# Fitting an antibody to acyl carrier protein

This site on acyl carrier protein poses a mixed chemical problem: greasy side chains lie among many acidic ones on a largely helical surface. A binder has to cover the first kind while paying for any water it strips from the second. Here the binder is an antibody Fv. Every structure and binding outcome below comes from computation, and none was measured.

Target: MLEQIKKMVADNLGVEESKITENASFKDDLGADSLDLFELTMALEDEYGIEIPSEDLEKIVTVGDVVEYVNAHKE

Starting design: VH: EVQLVESGGGLVQPKGSLKLSCAASGFTFSDYLMNWVRQAPGKGLEWVARISIAKFNYATYYADSVKDRFTISRDDSQSMLYLQMNNLKTEDTAMYYCVRQAVIELGYVVVTYFDYWGQGTLVTVSA VL: DIQMTQSTSSLSASLGDRVTISCRASQDISNYLNWYQQKPDGTVKVLIYYASNLQSGVPSRFSGSGSGTDYSLTISNLEQEDIATYFCQQSERRIATFGGGTKLEIK

Numbering runs sequentially along each chain rather than following an antibody scheme. Binder residues are marked heavy or light, and all others belong to the target. Each trial makes one or two swaps in the running best, which at first is the starting design.

## Trial 1: heavy Leu33Arg + light Arg94Gly

Heavy Leu33, in CDR-H1, rests against target Leu35 and Phe38. Light Arg94, in CDR-L3, contacts Met42 and forms salt bridges with Glu45 and Asp46. What happens when they become arginine and glycine, respectively?

Result: The pair is predicted to destabilize the complex greatly and is dropped. No reliable binding pose emerges. A charge on a greasy patch and the loss of salt bridges are both plausible causes, but this trial cannot separate them.

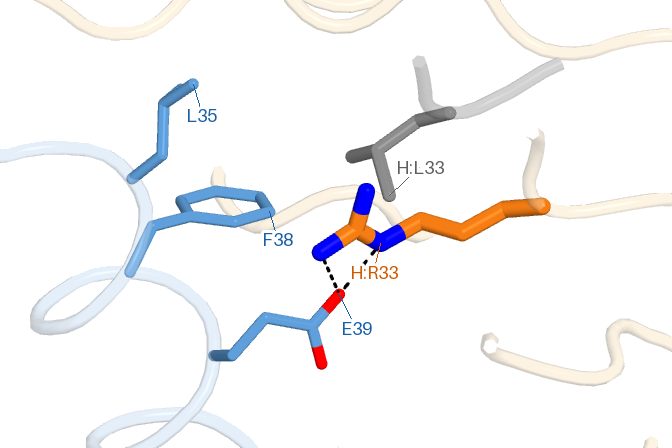
Heavy Leu33Arg is shown with the old side chain in gray, the new one in orange, and target Leu35, Phe38 and Glu39 in blue. The close-ups each come from a single predicted structure, whose polar contacts are dashed; the discussion ignores those that don't recur across predictions.

## Trial 2: heavy Val103Ser

Heavy Val103, in CDR-H3, nestles against target Ser34, Leu35 and Phe38, and its backbone hydrogen-bonds to Ser34. How does a small polar serine compare?

Result: Serine is predicted to destabilize the complex, so valine stays. The backbone bond survives and the hydroxyl adds a bond to Ser34, but contact with Leu35 and Phe38 disappears. That nonpolar contact is probably worth more than the added bond.

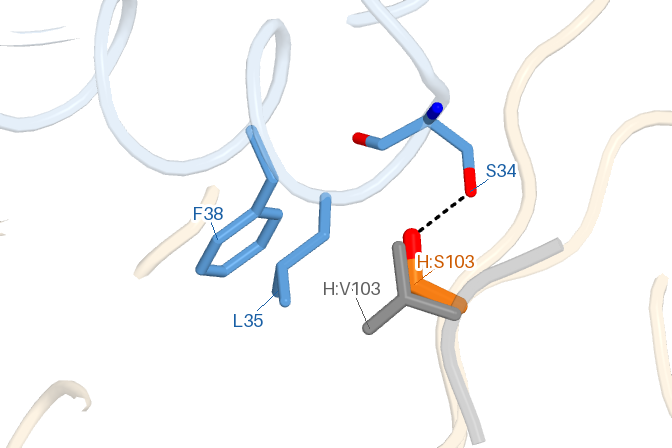
Heavy Val103Ser is shown with target Ser34, Leu35 and Phe38.

## Trial 3: heavy Tyr108Lys

Heavy Tyr108, also in CDR-H3, makes no lasting contact with the target. What does lysine do here?

Result: The swap is predicted to stabilize the complex and enters the running best. Lysine finds no consistent partner either. Elsewhere, light Tyr32 gains contacts with Ser54 and Glu55, while heavy Ile53 leaves Leu35. Positive charge may suit this acidic target, but no direct contact explains the gain.

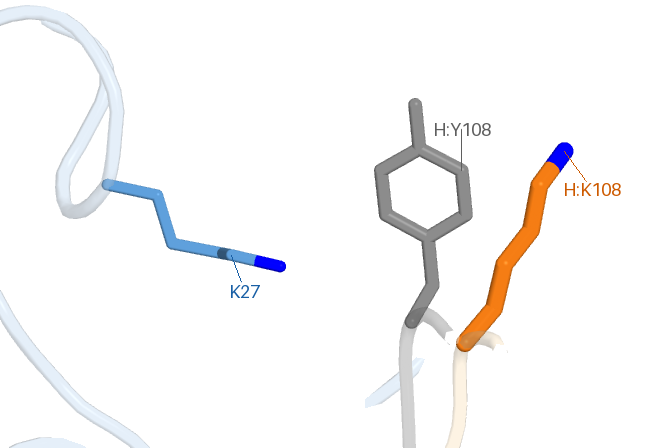
Heavy Tyr108Lys is shown with target Lys27.

## Trial 4: heavy Thr112Ile

Heavy Thr112, in CDR-H3, leans on target Phe38. Does it matter if the more hydrophobic isoleucine takes its place?

Result: Predicted stability is essentially unchanged, and threonine is retained. Isoleucine touches the same ring, suggesting that either branched side chain can serve.

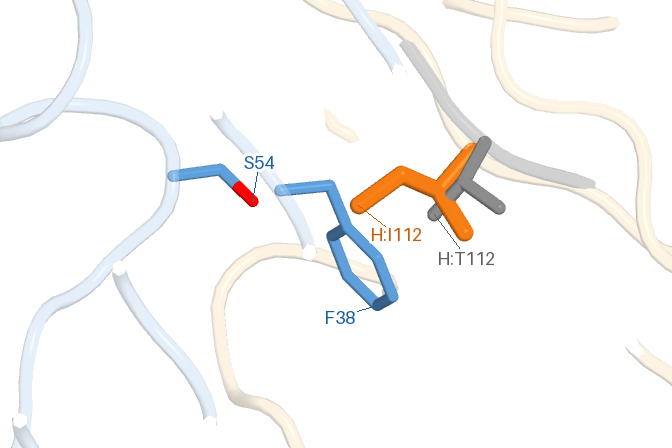
Heavy Thr112Ile is shown with target Phe38 and Ser54.

## Trial 5: light Arg94Tyr

Light Arg94 lies along target Met42 and Glu45, pairing its charge with Glu45 and Asp46. What follows from an uncharged aromatic ring?

Result: Tyrosine is predicted to destabilize the complex and is not kept. It still touches Met42 and Glu45 but forms no salt bridges, so bulk alone seems unable to replace the charge.

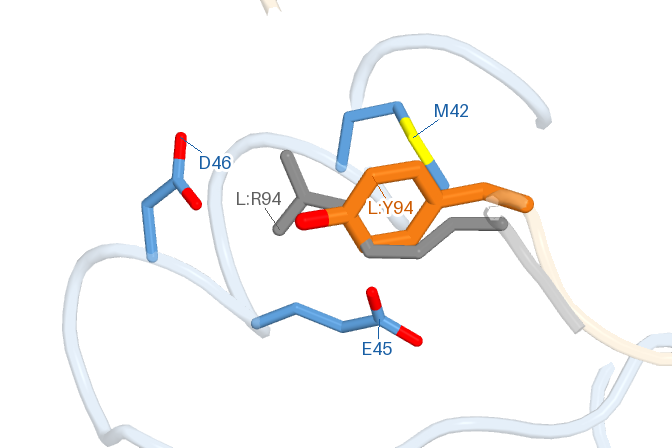
Light Arg94Tyr is shown with target Met42, Glu45 and Asp46.

## Trial 6: heavy Arg50Lys

In the running best, heavy Arg50 of CDR-H2 only grazes target Met42. How does lysine, with the same charge, fare?

Result: This conservative swap is predicted to destabilize the complex, and arginine remains. Lysine settles against Met42, but heavy Leu33 loses Leu35 and heavy Val103 loses its hold on Ser34. Arginine may help position the neighbouring loops.

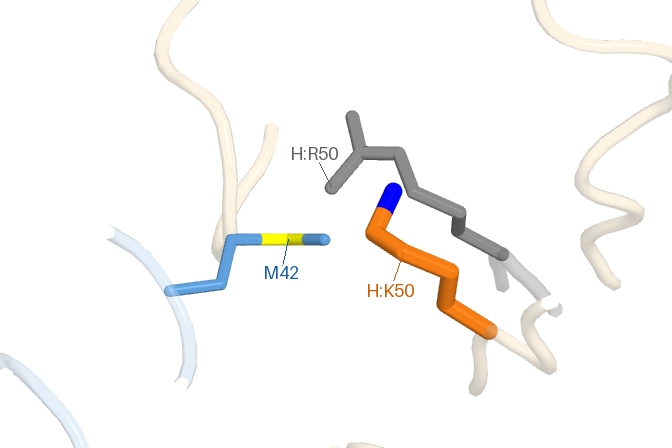
Heavy Arg50Lys is shown with target Met42.

## Trial 7: light Glu92Leu

Light Glu92, in CDR-L3, touches target Pro53 and Glu55 and shares a backbone hydrogen bond with Ser54. Its side chain bonds to the backbone of Ser54 and Glu55, close to Glu55's own negative charge. What if it becomes leucine?

Result: The swap is predicted to destabilize the complex and is discarded. Leucine keeps the packing and removes the repulsion, but cannot make side-chain hydrogen bonds. Heavy Val109 and light Tyr32 also lose contact with Glu58. These losses probably outweigh the electrostatic relief.

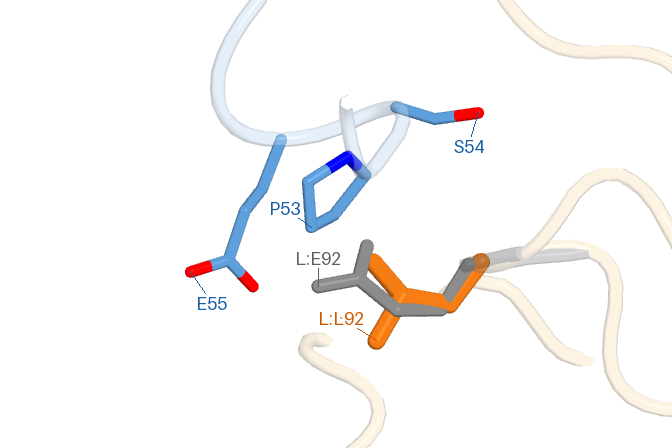
Light Glu92Leu is shown with target Pro53, Ser54 and Glu55.

## Trial 8: light Glu92Thr

Light Glu92 is therefore still bonded to the target backbone beside acidic Glu55. What if it becomes threonine?

Result: Threonine is predicted to stabilize the complex and is carried forward. Its hydroxyl bonds to the Ser54 backbone and to Glu55, although light Ser30 gives up its own bond to Glu55. The likely advantage is hydrogen bonding without charge repulsion.

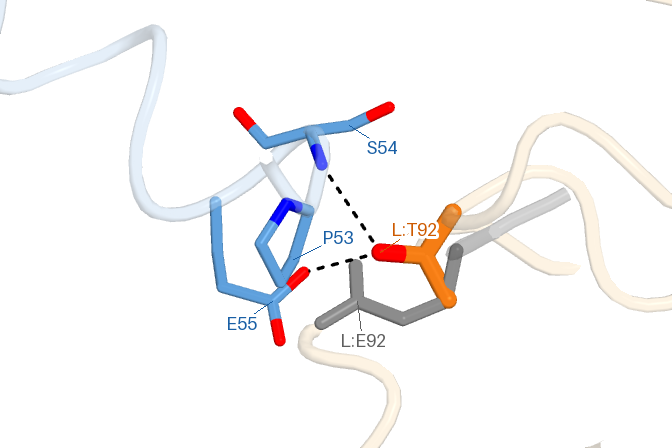
Light Glu92Thr is shown with target Pro53, Ser54 and Glu55.

## Trial 9: heavy Ser52Asn + heavy Val103Pro

Heavy Ser52, in CDR-H2, hydrogen-bonds to target Glu39. Heavy Val103 covers Leu35 and Phe38 and bonds through its backbone to Ser34. How do asparagine and proline behave in these places?

Result: Together they are predicted to destabilize the complex severely, and neither is kept. Asparagine still bonds to Glu39, but proline has no stable contact. The binder shifts, and heavy Glu105 loses its salt bridge to Lys27. Proline, rigid and lacking a backbone NH, is a plausible cause, though its effect is not isolated.

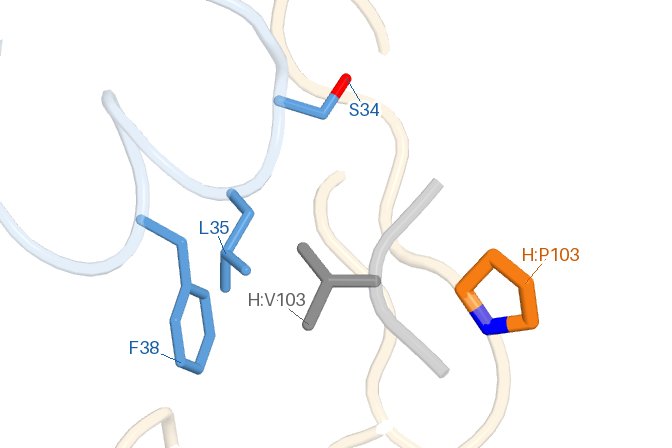
Heavy Val103Pro is shown with target Ser34, Leu35 and Phe38.

## Trial 10: light Thr92Val

The hydroxyl of light Thr92 bonds to target Glu55 and the Ser54 backbone. Valine has nearly the same shape, with a methyl replacing that hydroxyl. Which does the site prefer?

Result: Valine is predicted to destabilize the complex, leaving threonine in place. Bonds from the residue's backbone persist, while those from its side chain vanish. As with leucine, this points to a need for side-chain hydrogen bonding here.

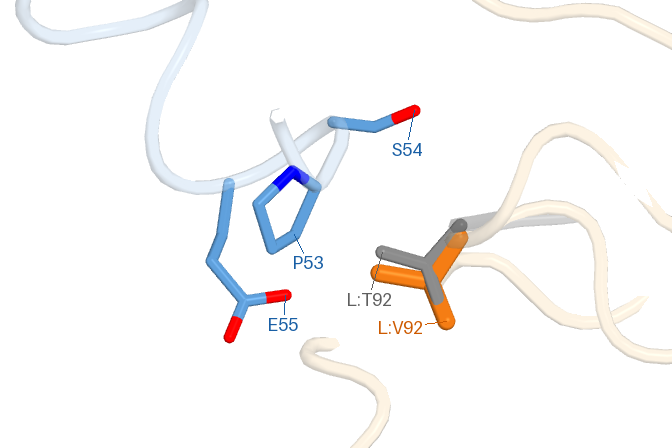
Light Thr92Val is shown with target Pro53, Ser54 and Glu55.

## Trial 11: light Arg94Asn

Light Arg94 now touches target Met42, bonds to its backbone, and bridges to Glu45 and Asp46. What does a shorter, neutral but polar asparagine do?

Result: The prediction is that asparagine destabilizes the complex, so arginine stays. Only the packing against Met42 remains. Polarity without reach or positive charge appears insufficient.

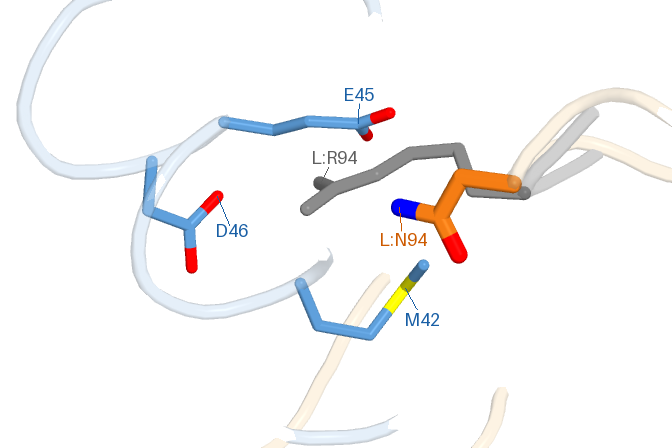
Light Arg94Asn is shown with target Met42, Glu45 and Asp46.

## Trial 12: heavy Lys108Tyr + light Ile95Pro

Neither heavy Lys108 nor light Ile95, in CDR-L3, consistently touches the target. What comes of restoring the original tyrosine at the first and placing proline at the second?

Result: The pair is predicted to stabilize the complex, and both join the running best. Tyrosine now lies against Glu58, and light Arg94 regains close packing with Glu45. Proline stays off the target but may shape its loop. Lysine beat tyrosine earlier, which hints at a role for proline, yet the background differs and neither swap can be credited alone.

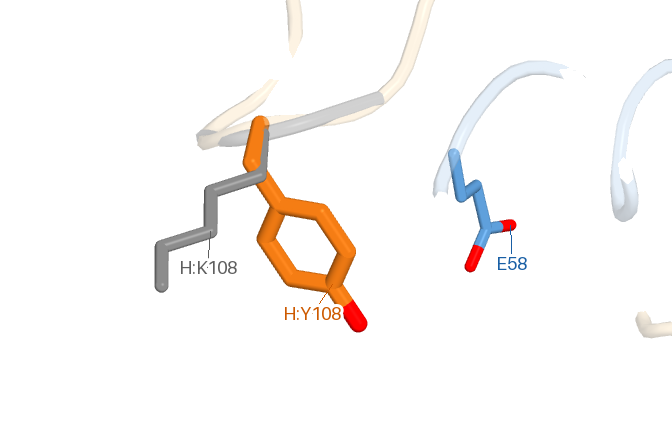
Heavy Lys108Tyr is shown with target Glu58.

## Trial 13: light Tyr32Ile

Light Tyr32, in CDR-L1, sits against target Ser54 and Glu55 and hydrogen-bonds to Glu58 and the Ser54 backbone. How does isoleucine compare?

Result: It is predicted to destabilize the complex and is set aside. Isoleucine still touches Ser54 and Glu55, but the hydrogen bonds go, and heavy Val109 parts from Glu58. Tyrosine's reach and hydroxyl probably secure this region.

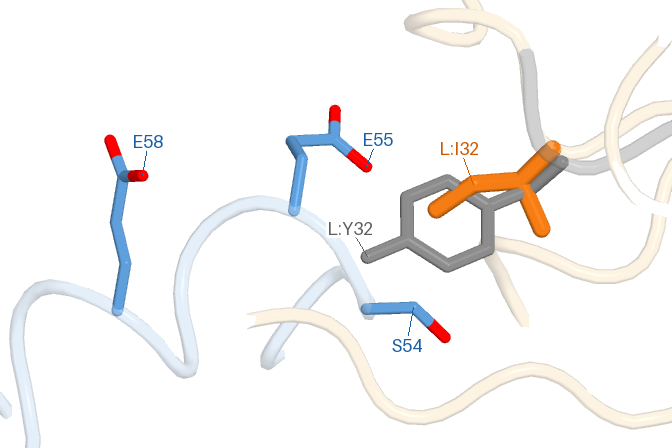
Light Tyr32Ile is shown with target Ser54, Glu55 and Glu58.

## Trial 14: heavy Ser52Gln + light Arg94Ile

Heavy Ser52 bonds to target Glu39, while light Arg94 engages Met42, Glu45 and Asp46. What is the effect of a longer glutamine at the first and a nonpolar isoleucine at the second?

Result: These swaps are predicted to destabilize the complex greatly, and the running best stands. There is no trustworthy pose to inspect. Harm from losing arginine fits the earlier trials, but glutamine's share is unknown.

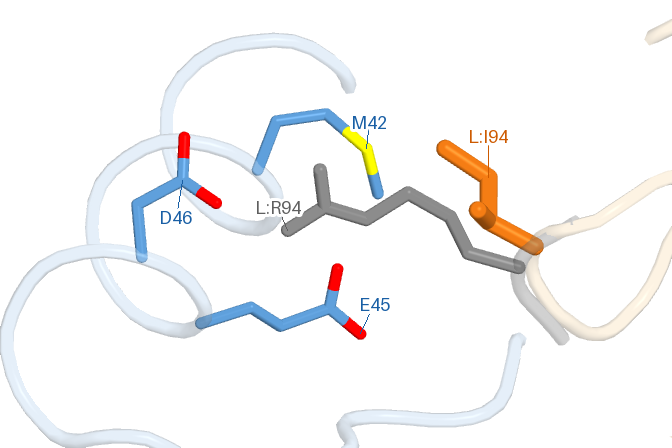
Light Arg94Ile is shown with target Met42, Glu45 and Asp46.

## Trial 15: heavy Phe56Arg + light Arg93Val

Heavy Phe56, in CDR-H2, spans target Asn12, Leu35, Asp36 and Glu39. Light Arg93, in CDR-L3, now touches Pro53 and forms a salt bridge with Glu51. What happens when they become arginine and valine?

Result: The combination is predicted to destabilize the complex sharply and is dropped. The new arginine bonds to Asn12 and pairs with Glu39 but leaves Leu35 and Asp36. Valine touches Glu51 and Pro53 without a salt bridge. The new polar contacts apparently cannot repay these losses, though the blame cannot be divided.

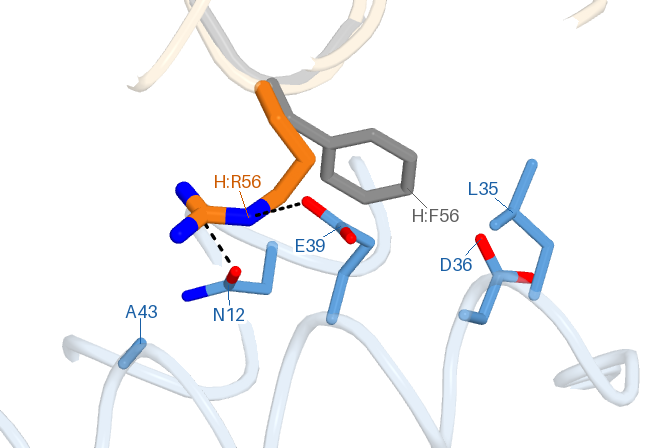
Heavy Phe56Arg is shown with target Asn12, Leu35, Asp36, Glu39 and Ala43.

## Trial 16: heavy Asp31Glu

Heavy Asp31, in CDR-H1, just brushes target Leu35. What does lengthening this acid do?

Result: The complex is predicted to be about as stable as before, so aspartate stays. Glutamate makes the same glancing contact, probably too peripheral to matter.

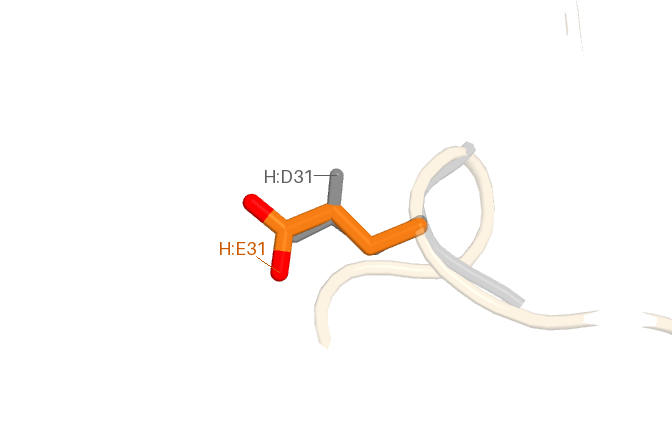
Heavy Asp31Glu is shown with no target residue near enough to draw.

## The overall best

The best design comes from trial 12. Because heavy position 108 returns to tyrosine, it differs from the start only by light Glu92Thr + light Ile95Pro, which together are predicted to stabilize the complex greatly.

Final design: VH: EVQLVESGGGLVQPKGSLKLSCAASGFTFSDYLMNWVRQAPGKGLEWVARISIAKFNYATYYADSVKDRFTISRDDSQSMLYLQMNNLKTEDTAMYYCVRQAVIELGYVVVTYFDYWGQGTLVTVSA VL: DIQMTQSTSSLSASLGDRVTISCRASQDISNYLNWYQQKPDGTVKVLIYYASNLQSGVPSRFSGSGSGTDYSLTISNLEQEDIATYFCQQSTRRPATFGGGTKLEIK

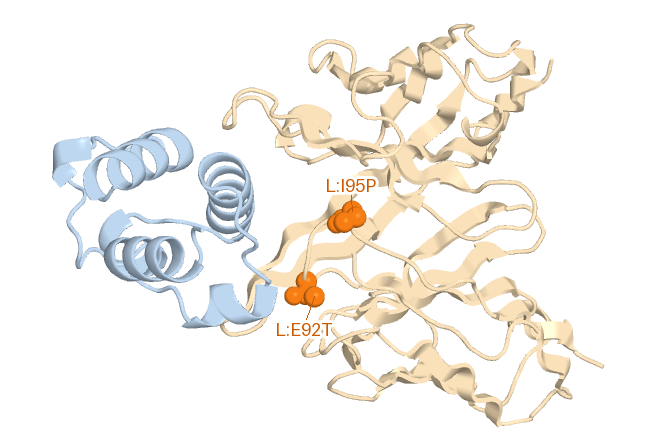
The final complex is shown with the target in pale blue, the binder in pale orange, and side chains that differ from the start as orange spheres.

## What this target wants

Over target Leu35 and Phe38, the predictions favor nonpolar cover. The clearest case is heavy Val103, which also bonds through its backbone to Ser34. Heavy Leu33 and heavy Phe56 share this patch, though each is swapped only in a pair.

Beside Glu45 and Asp46, they favor the long, positive side chain of light Arg94. Light Arg93, heavy Lys55 and heavy Glu105 make further salt bridges whose individual worth is untested.

Around Ser54, Glu55 and Glu58, they favor neutral hydrogen-bonding side chains, namely light Thr92 and light Tyr32. Residues with little direct contact can count too: heavy Arg50 is preferred to lysine, and light Pro95 with heavy Tyr108 is a favored combination.

The predictions argue against an acid or a purely greasy side chain at light position 92, against removing the charge of light Arg94, and against trading nonpolar contact with Leu35 and Phe38 for an extra polar bond.